The starting design is an 81-residue minibinder built from several strands and a helix. Its target is subunit F of archaeal DNA-directed RNA polymerase, and at the outset it has no reliably predicted way of sitting on it. All structures and outcomes here are computed predictions, not measurements.

Target: MVITEETPITMAEVAALAGDSDREKEIKVFIKKFVKMDAKKAKEMSDELKALDLIKLKDAYIVKIVDFMPEDASELNKVVSEVSLDQEEINKILDVVKKY

Starting binder: GELPEYDVDLESSLAKDENGREYISFVPSLRPSGSSIPDAILRLRFFPDLSVEAEKDVRVDERKVKRNERVDMFLKLLHAF

Modelled complex:
Amino acid sequence: MVITEETPITMAEVAALAGDSDREKEIKVFIKKFVKMDAKKAKEMSDELKALDLIKLKDAYIVKIVDFMPEDASELNKVVSEVSLDQEEINKILDVVKKY
Amino acid sequence: GELPEYDVDLESSLAKDENGREYISFVPSLRPSGSSIPDAILRLRFFPDLSVEAEKDVRVDERKVKRNERVDMFLKLLHAF
Repeated sequence: MVITEETPITMAEVAALAGDSDREKEIKVFIKKFVKMDAKKAKEMSDELKALDLIKLKDAYIVKIVDFMPEDASELNKVVSEVSLDQEEINKILDVVKKY
Repeated sequence: GELPEYDVDLESSLAKDENGREYISFVPSLRPSGSSIPDAILRLRFFPDLSVEAEKDVRVDERKVKRNERVDMFLKLLHAF
């Protein structure tokens, strides 16, 4: 199967969009063990991260930050491992994460 | 000796194939800590008709993976598909 379009979404959104088959219910159980927030809160956090207007912080990284909720610079760097964030950028991102 | 530590990575997206068929892509993977290459990947596609397509690529003996809650949940999910 060839993918022609792809938009990153949070695990909270996956849980909200998934149906009710037995296999989809298993995915919802899995997501509940990884993610603390619902789709509404995840969108709010995503919007705040986008509002930081950081060029290095692409949508895919925003989704990963929302999904994993890194608590310090070490965790954040593991989540966004392919970019080099400076200290000011790190601080701005972590300040948003701390709100949630 | 000590078993190696693993991290669970998660990627998810709303995607379309070449025929315009929309699906949710959900791709958990198991990667040795400090490595950029996963040792196990589960690729799930969820379609509006409630069908699920699954593809596995597993290159690790799960008995040799250090367990924690996230690893246990990954392995449980892997076995469900």

Each round edits the parent sequence, meaning the best binder so far.

Round 1 pairs L10Y with E11Q. Should they be adopted, the target is predicted to be held about as tightly as before. They add a ring and remove a negative charge on the binder's first strand, but neither version docks clearly enough to read contacts. The parent sequence stays.

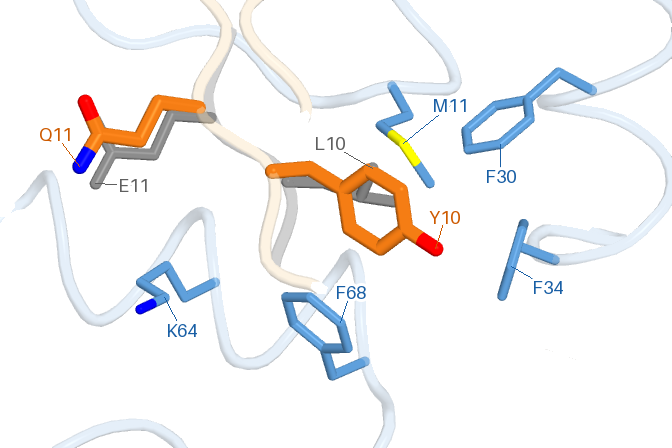
L10Y and E11Q, with old side chains gray, new ones orange, and target M11, F30, F34, K64 and F68 blue. Here and below, any dashes link polar atoms that lie close in one sampled model; the text goes by what most predictions agree on, which may be fewer bonds.

In round 2, S12H plus D17Q leaves a weaker predicted binder. The first strand gains bulk and loses an acid, but without a dependable pose the cause is unclear, and neither edit can be singled out.

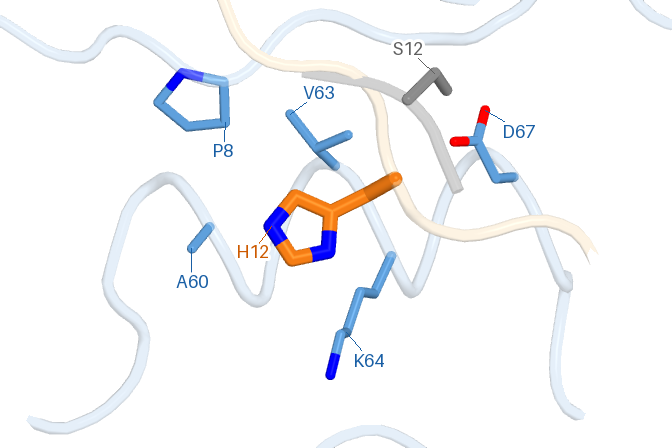
S12H, with the old binder laid onto the new pose, near target P8, K64 and D67.

Following K16R and R70M in round 3, modelled binding is essentially unaltered. One edit keeps a positive charge on the first strand and the other removes one from the helix. Placement remains uncertain, and neither is kept.

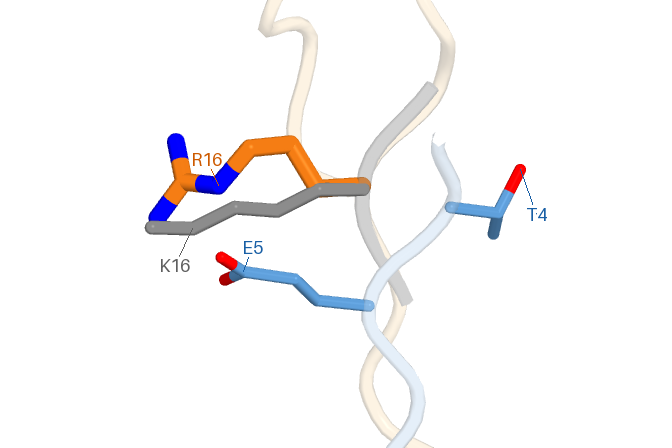
K16R beside target T4 and E5.

Round 4 is E11S, which basically pushes predicted binding nowhere and is set aside. Together with round 1, this suggests the acid matters little while the binder lacks a settled pose.

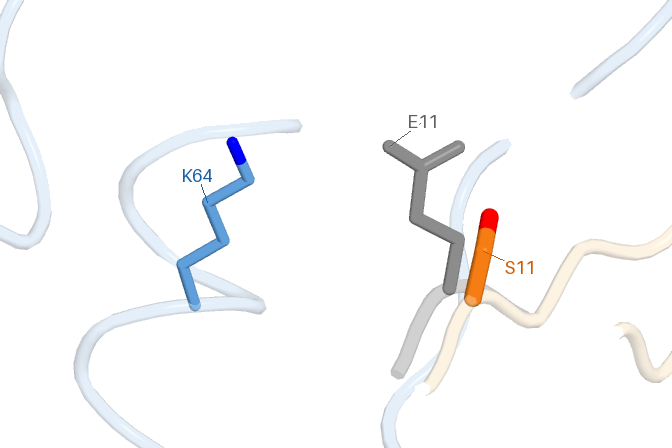
E11S beside target K64.

Should round 5's E18F and L77R be adopted, the target is expected to be held more weakly. A loop acid turns aromatic and a helix leucine turns charged, with no trustworthy contacts to explain the loss.

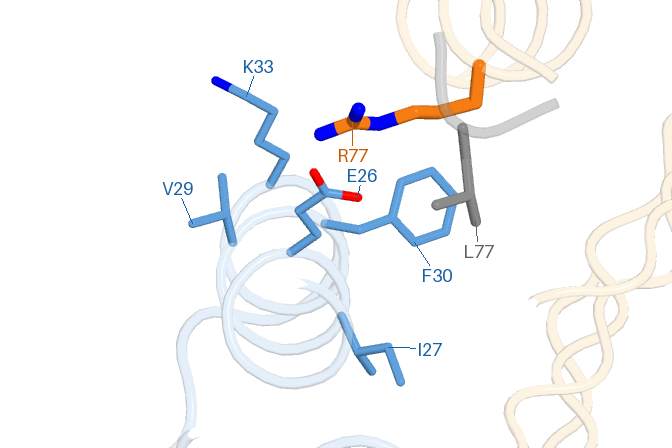
L77R near target E26, I27, F30 and K33.

S12Y, in round 6, leaves the design a weaker binder in the prediction. Both rounds that put a ring here fare worse, hinting that small serine fits better, though the docking is too uncertain to confirm it.

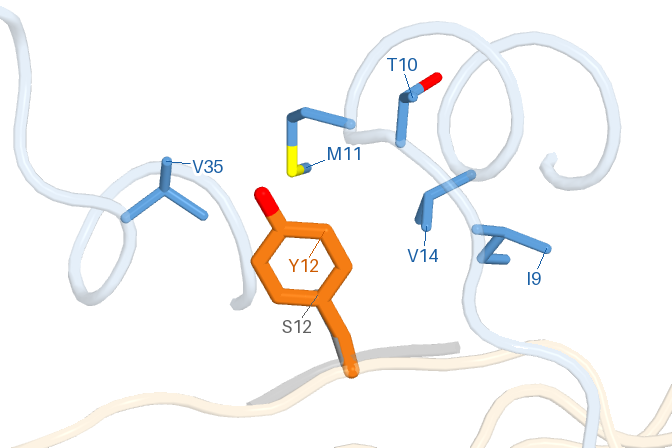
S12Y, with the old binder superposed on the new pose, near target I9, M11 and V14.

Following E18P in round 7, computed binding is about the same. Proline should stiffen this binder loop, but no clear pose emerges, and the starting design is still the parent sequence.

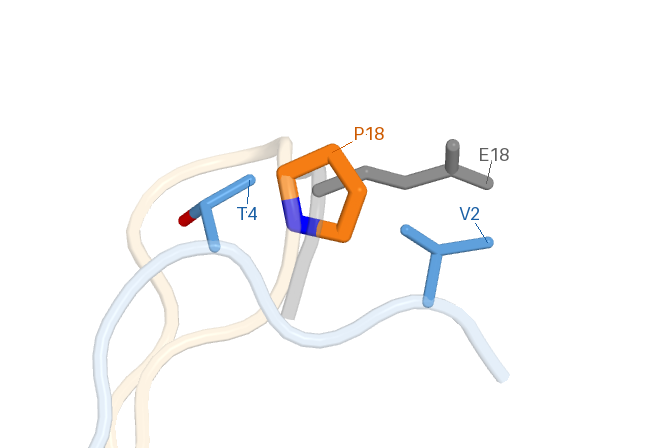
E18P beside target V2 and T4.

Round 8 is Y23F, on the second strand, and it pushes predicted binding sharply upward. The binder now has a well-defined pose, with F23 resting against target M1 and I3. Only a hydroxyl is removed, so a likely reading is that this greasy patch at the target's N-terminus prefers a ring with no polar group to bury. Y23F joins the parent sequence.

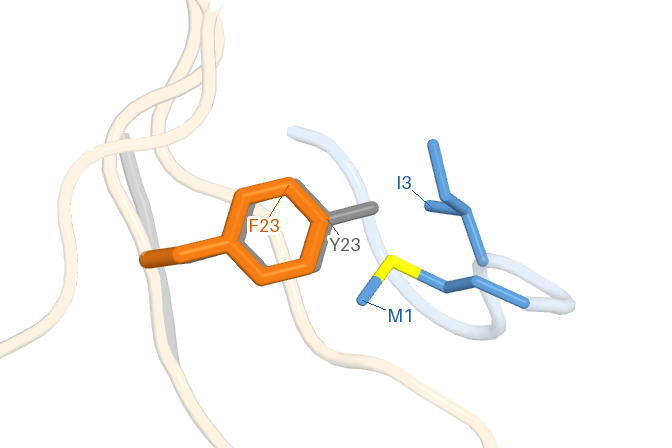
Y23F beside target M1 and I3.

Should L77K be adopted in round 9, the target is predicted to be held far more weakly. From the binder's helix, leucine leans on target I27 and F30. Lysine keeps F30 and forms a salt bridge with target E26, but lets go of I27. Binder L10, F26 and M73 also lose touch with target F68, V14 and F34, respectively. The charge pair apparently cannot repay the lost hydrophobic packing.

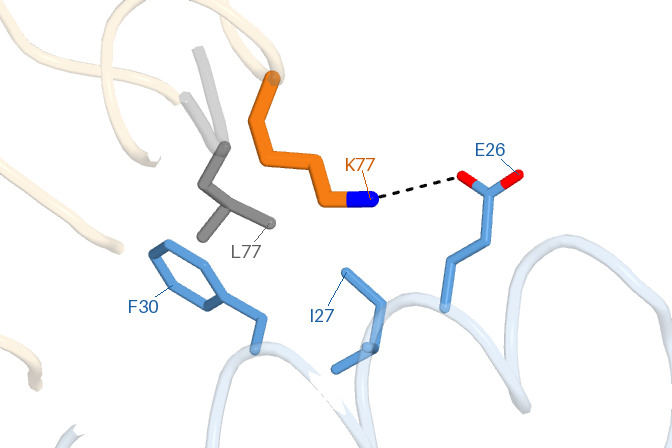
L77K with target E26, I27 and F30.

In round 10, I24V with F26Y leaves a much weaker predicted binder whose placement is uncertain. In the parent sequence, these second-strand residues face the target's helices: I24 meets target V14 and L17, while F26 nestles among target M11, V14, I27, F30 and I31. A hydroxyl in that oily pocket is plausibly costly, but the shorter valine could contribute too.

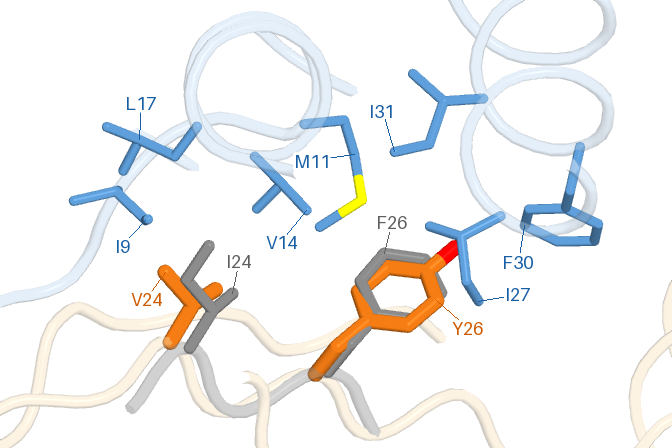
I24V and F26Y among target M11, V14, L17, I27, F30 and I31.

Following R70K in round 11, modelled binding is reduced. Either side chain reaches target F34 from the binder's helix, but binder L14 slips off target L17, and binder F26 off target V14. Since the charge is unchanged, arginine's length or flat tip may be what helps seat the binder.

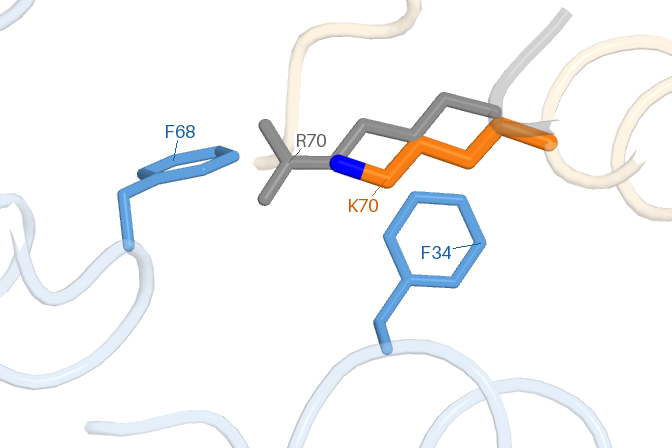
R70K near target F34 and F68.

Round 12's F81Y basically pushes predicted binding steeply downward. The binder's terminal phenylalanine lies against target R23 and I27, whereas the tyrosine version has no reliable pose. The added hydroxyl may be hard to accommodate against those side chains.

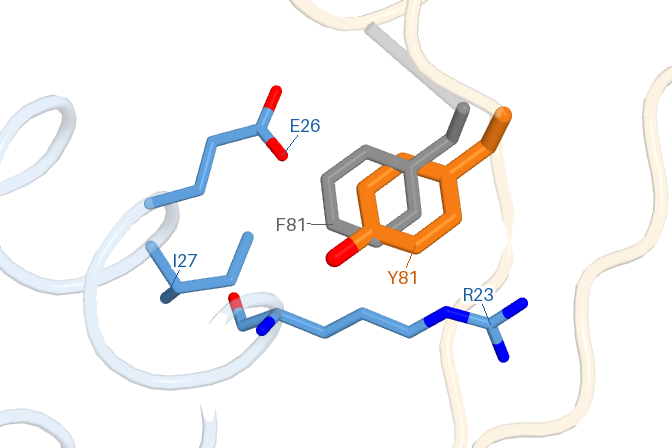
F81Y with target R23, E26 and I27.

Should S13W and F26Y be adopted in round 13, the expected hold on the target is far weaker. First-strand S13 touches and hydrogen-bonds to target E6, F26 fills the hydrophobic pocket, and with both changed the docking becomes uncertain. F26Y now features in two large drops, which makes it suspect, but bulky tryptophan could be disruptive by itself.

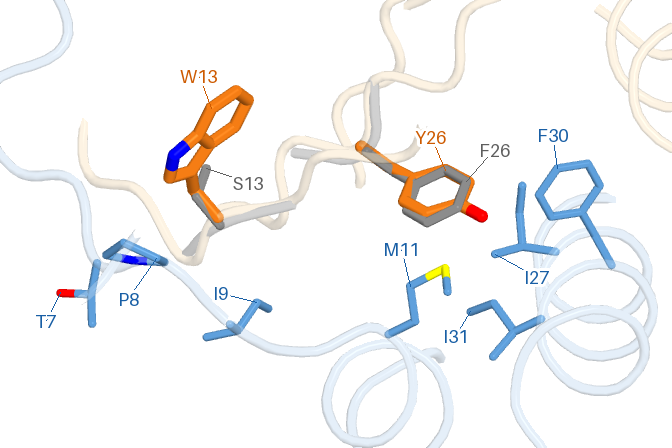
S13W and F26Y near target T7, P8, M11, I27 and F30.

L14N, in round 14, leaves a weaker binder by prediction. This first-strand position keeps its backbone hydrogen bond with target T7 and its contact with target I9, but no longer reaches target L17. Contacts shift elsewhere too: binder I24 moves from target V14 to I9, and binder K76 gains a salt bridge with target E26. A polar amide probably suits this nonpolar surface less well than leucine.

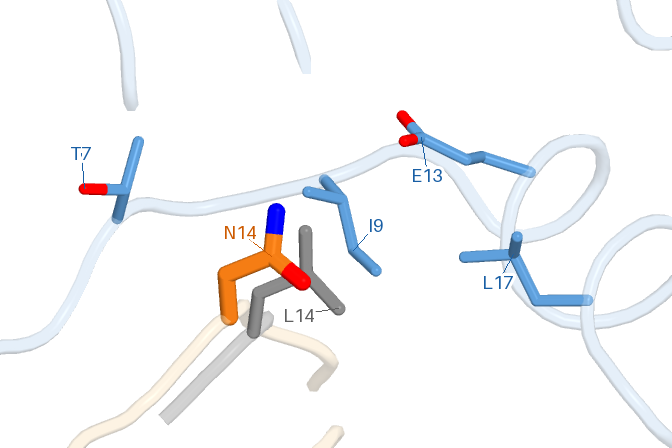
L14N with target T7, I9, E13 and L17.

Following S12L and S25H in round 15, computed binding is greatly reduced and the pose is no longer dependable. Binder S12 pairs with the backbone of target I9 through hydrogen bonds, while second-strand S25 only grazes target E6. Crowding at position 12 would fit rounds 2 and 6, although histidine's share cannot be separated out.

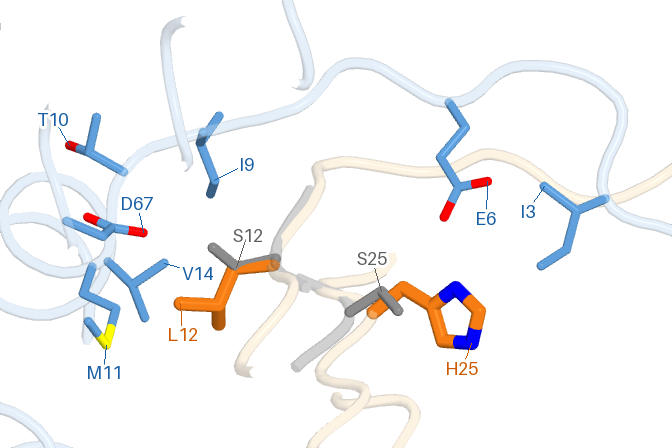
S12L and S25H near target I3, E6, I9 and M11.

Round 16 is L10V, which pushes predicted binding strongly upward. Leucine contacts target M11, F30, F34 and F68; valine gives up F68 and keeps the rest. Meanwhile, binder L77 and A80 come to rest on target E26. Valine is compact and favors strands, so it may suit the first strand while letting the helix settle closer. L10V is carried forward alongside Y23F.

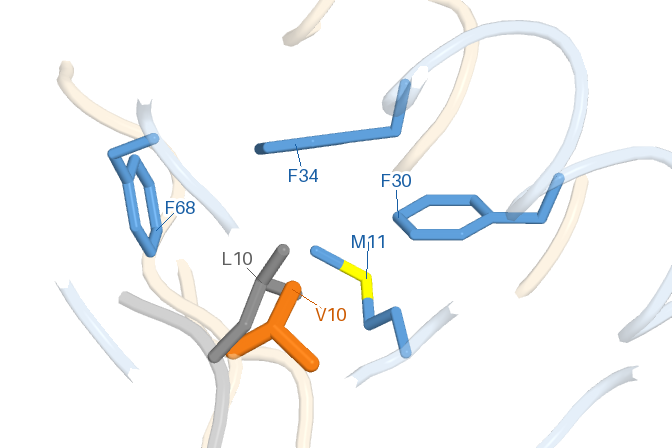
L10V among target M11, F30, F34 and F68.

Should round 17's F46I and L50G be adopted, the target is predicted to be held more tightly. On the third strand, isoleucine retains phenylalanine's contacts with target E24 and I27. On the fourth, L50 only brushes target E24, whereas glycine makes a backbone hydrogen bond to target S21. Binder V52 gains a backbone hydrogen bond to target R23 and packing against target I27, though binder F47 leaves target M1. Less bulk may let the backbone approach, but the credit belongs to the pair, and both are kept.

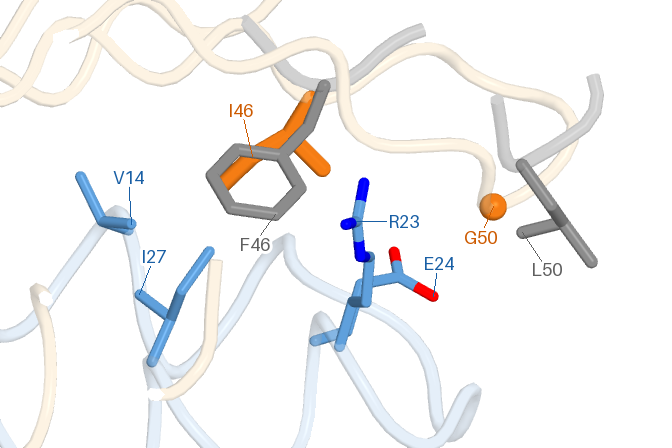
F46I and L50G near target V14, R23, E24 and I27.

The best design overall carries L10V, Y23F, F46I and L50G. It has a confidently modelled interface and is predicted to bind far better than the start.

Its sequence: GELPEYDVDVESSLAKDENGREFISFVPSLRPSGSSIPDAILRLRIFPDGSVEAEKDVRVDERKVKRNERVDMFLKLLHAF

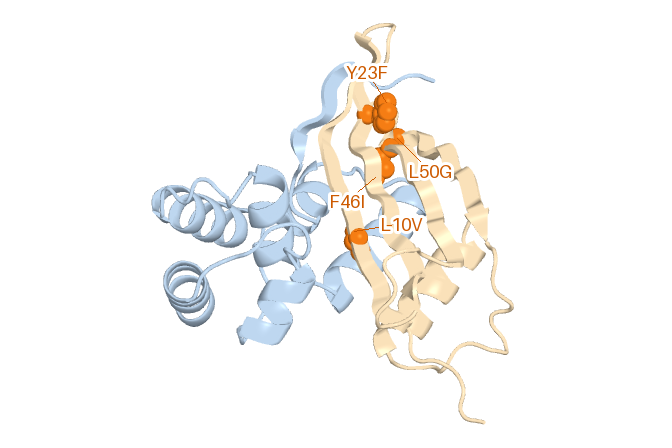
The whole final complex, target pale blue and binder pale orange, with side chains that differ from the start as orange spheres.

For this target, the predictions favor a binder that pairs backbones with the target's N-terminal stretch: binder S12 with target I9, L14 with target T7, K16 with target T4 and E5, and E18 with target V2. Along that edge, position 12 does best small and position 14 hydrophobic.

They also favor snug nonpolar cover for the target's helices. That means compact valine at binder position 10, isoleucine at 24, leucine at 77 and phenylalanine at 26 and 81, though 24 and 26 are only ever edited in pairs. Phenylalanine at 23 covers target M1 and I3, arginine at 70 suits target F34 better than lysine, and the smaller I46 and G50 are preferred together.

The things to avoid, by these predictions, are tyrosine in place of the interface phenylalanines, bulk at position 12, and polar or charged replacements for the leucines at 14 and 77, even when a new salt bridge comes with them.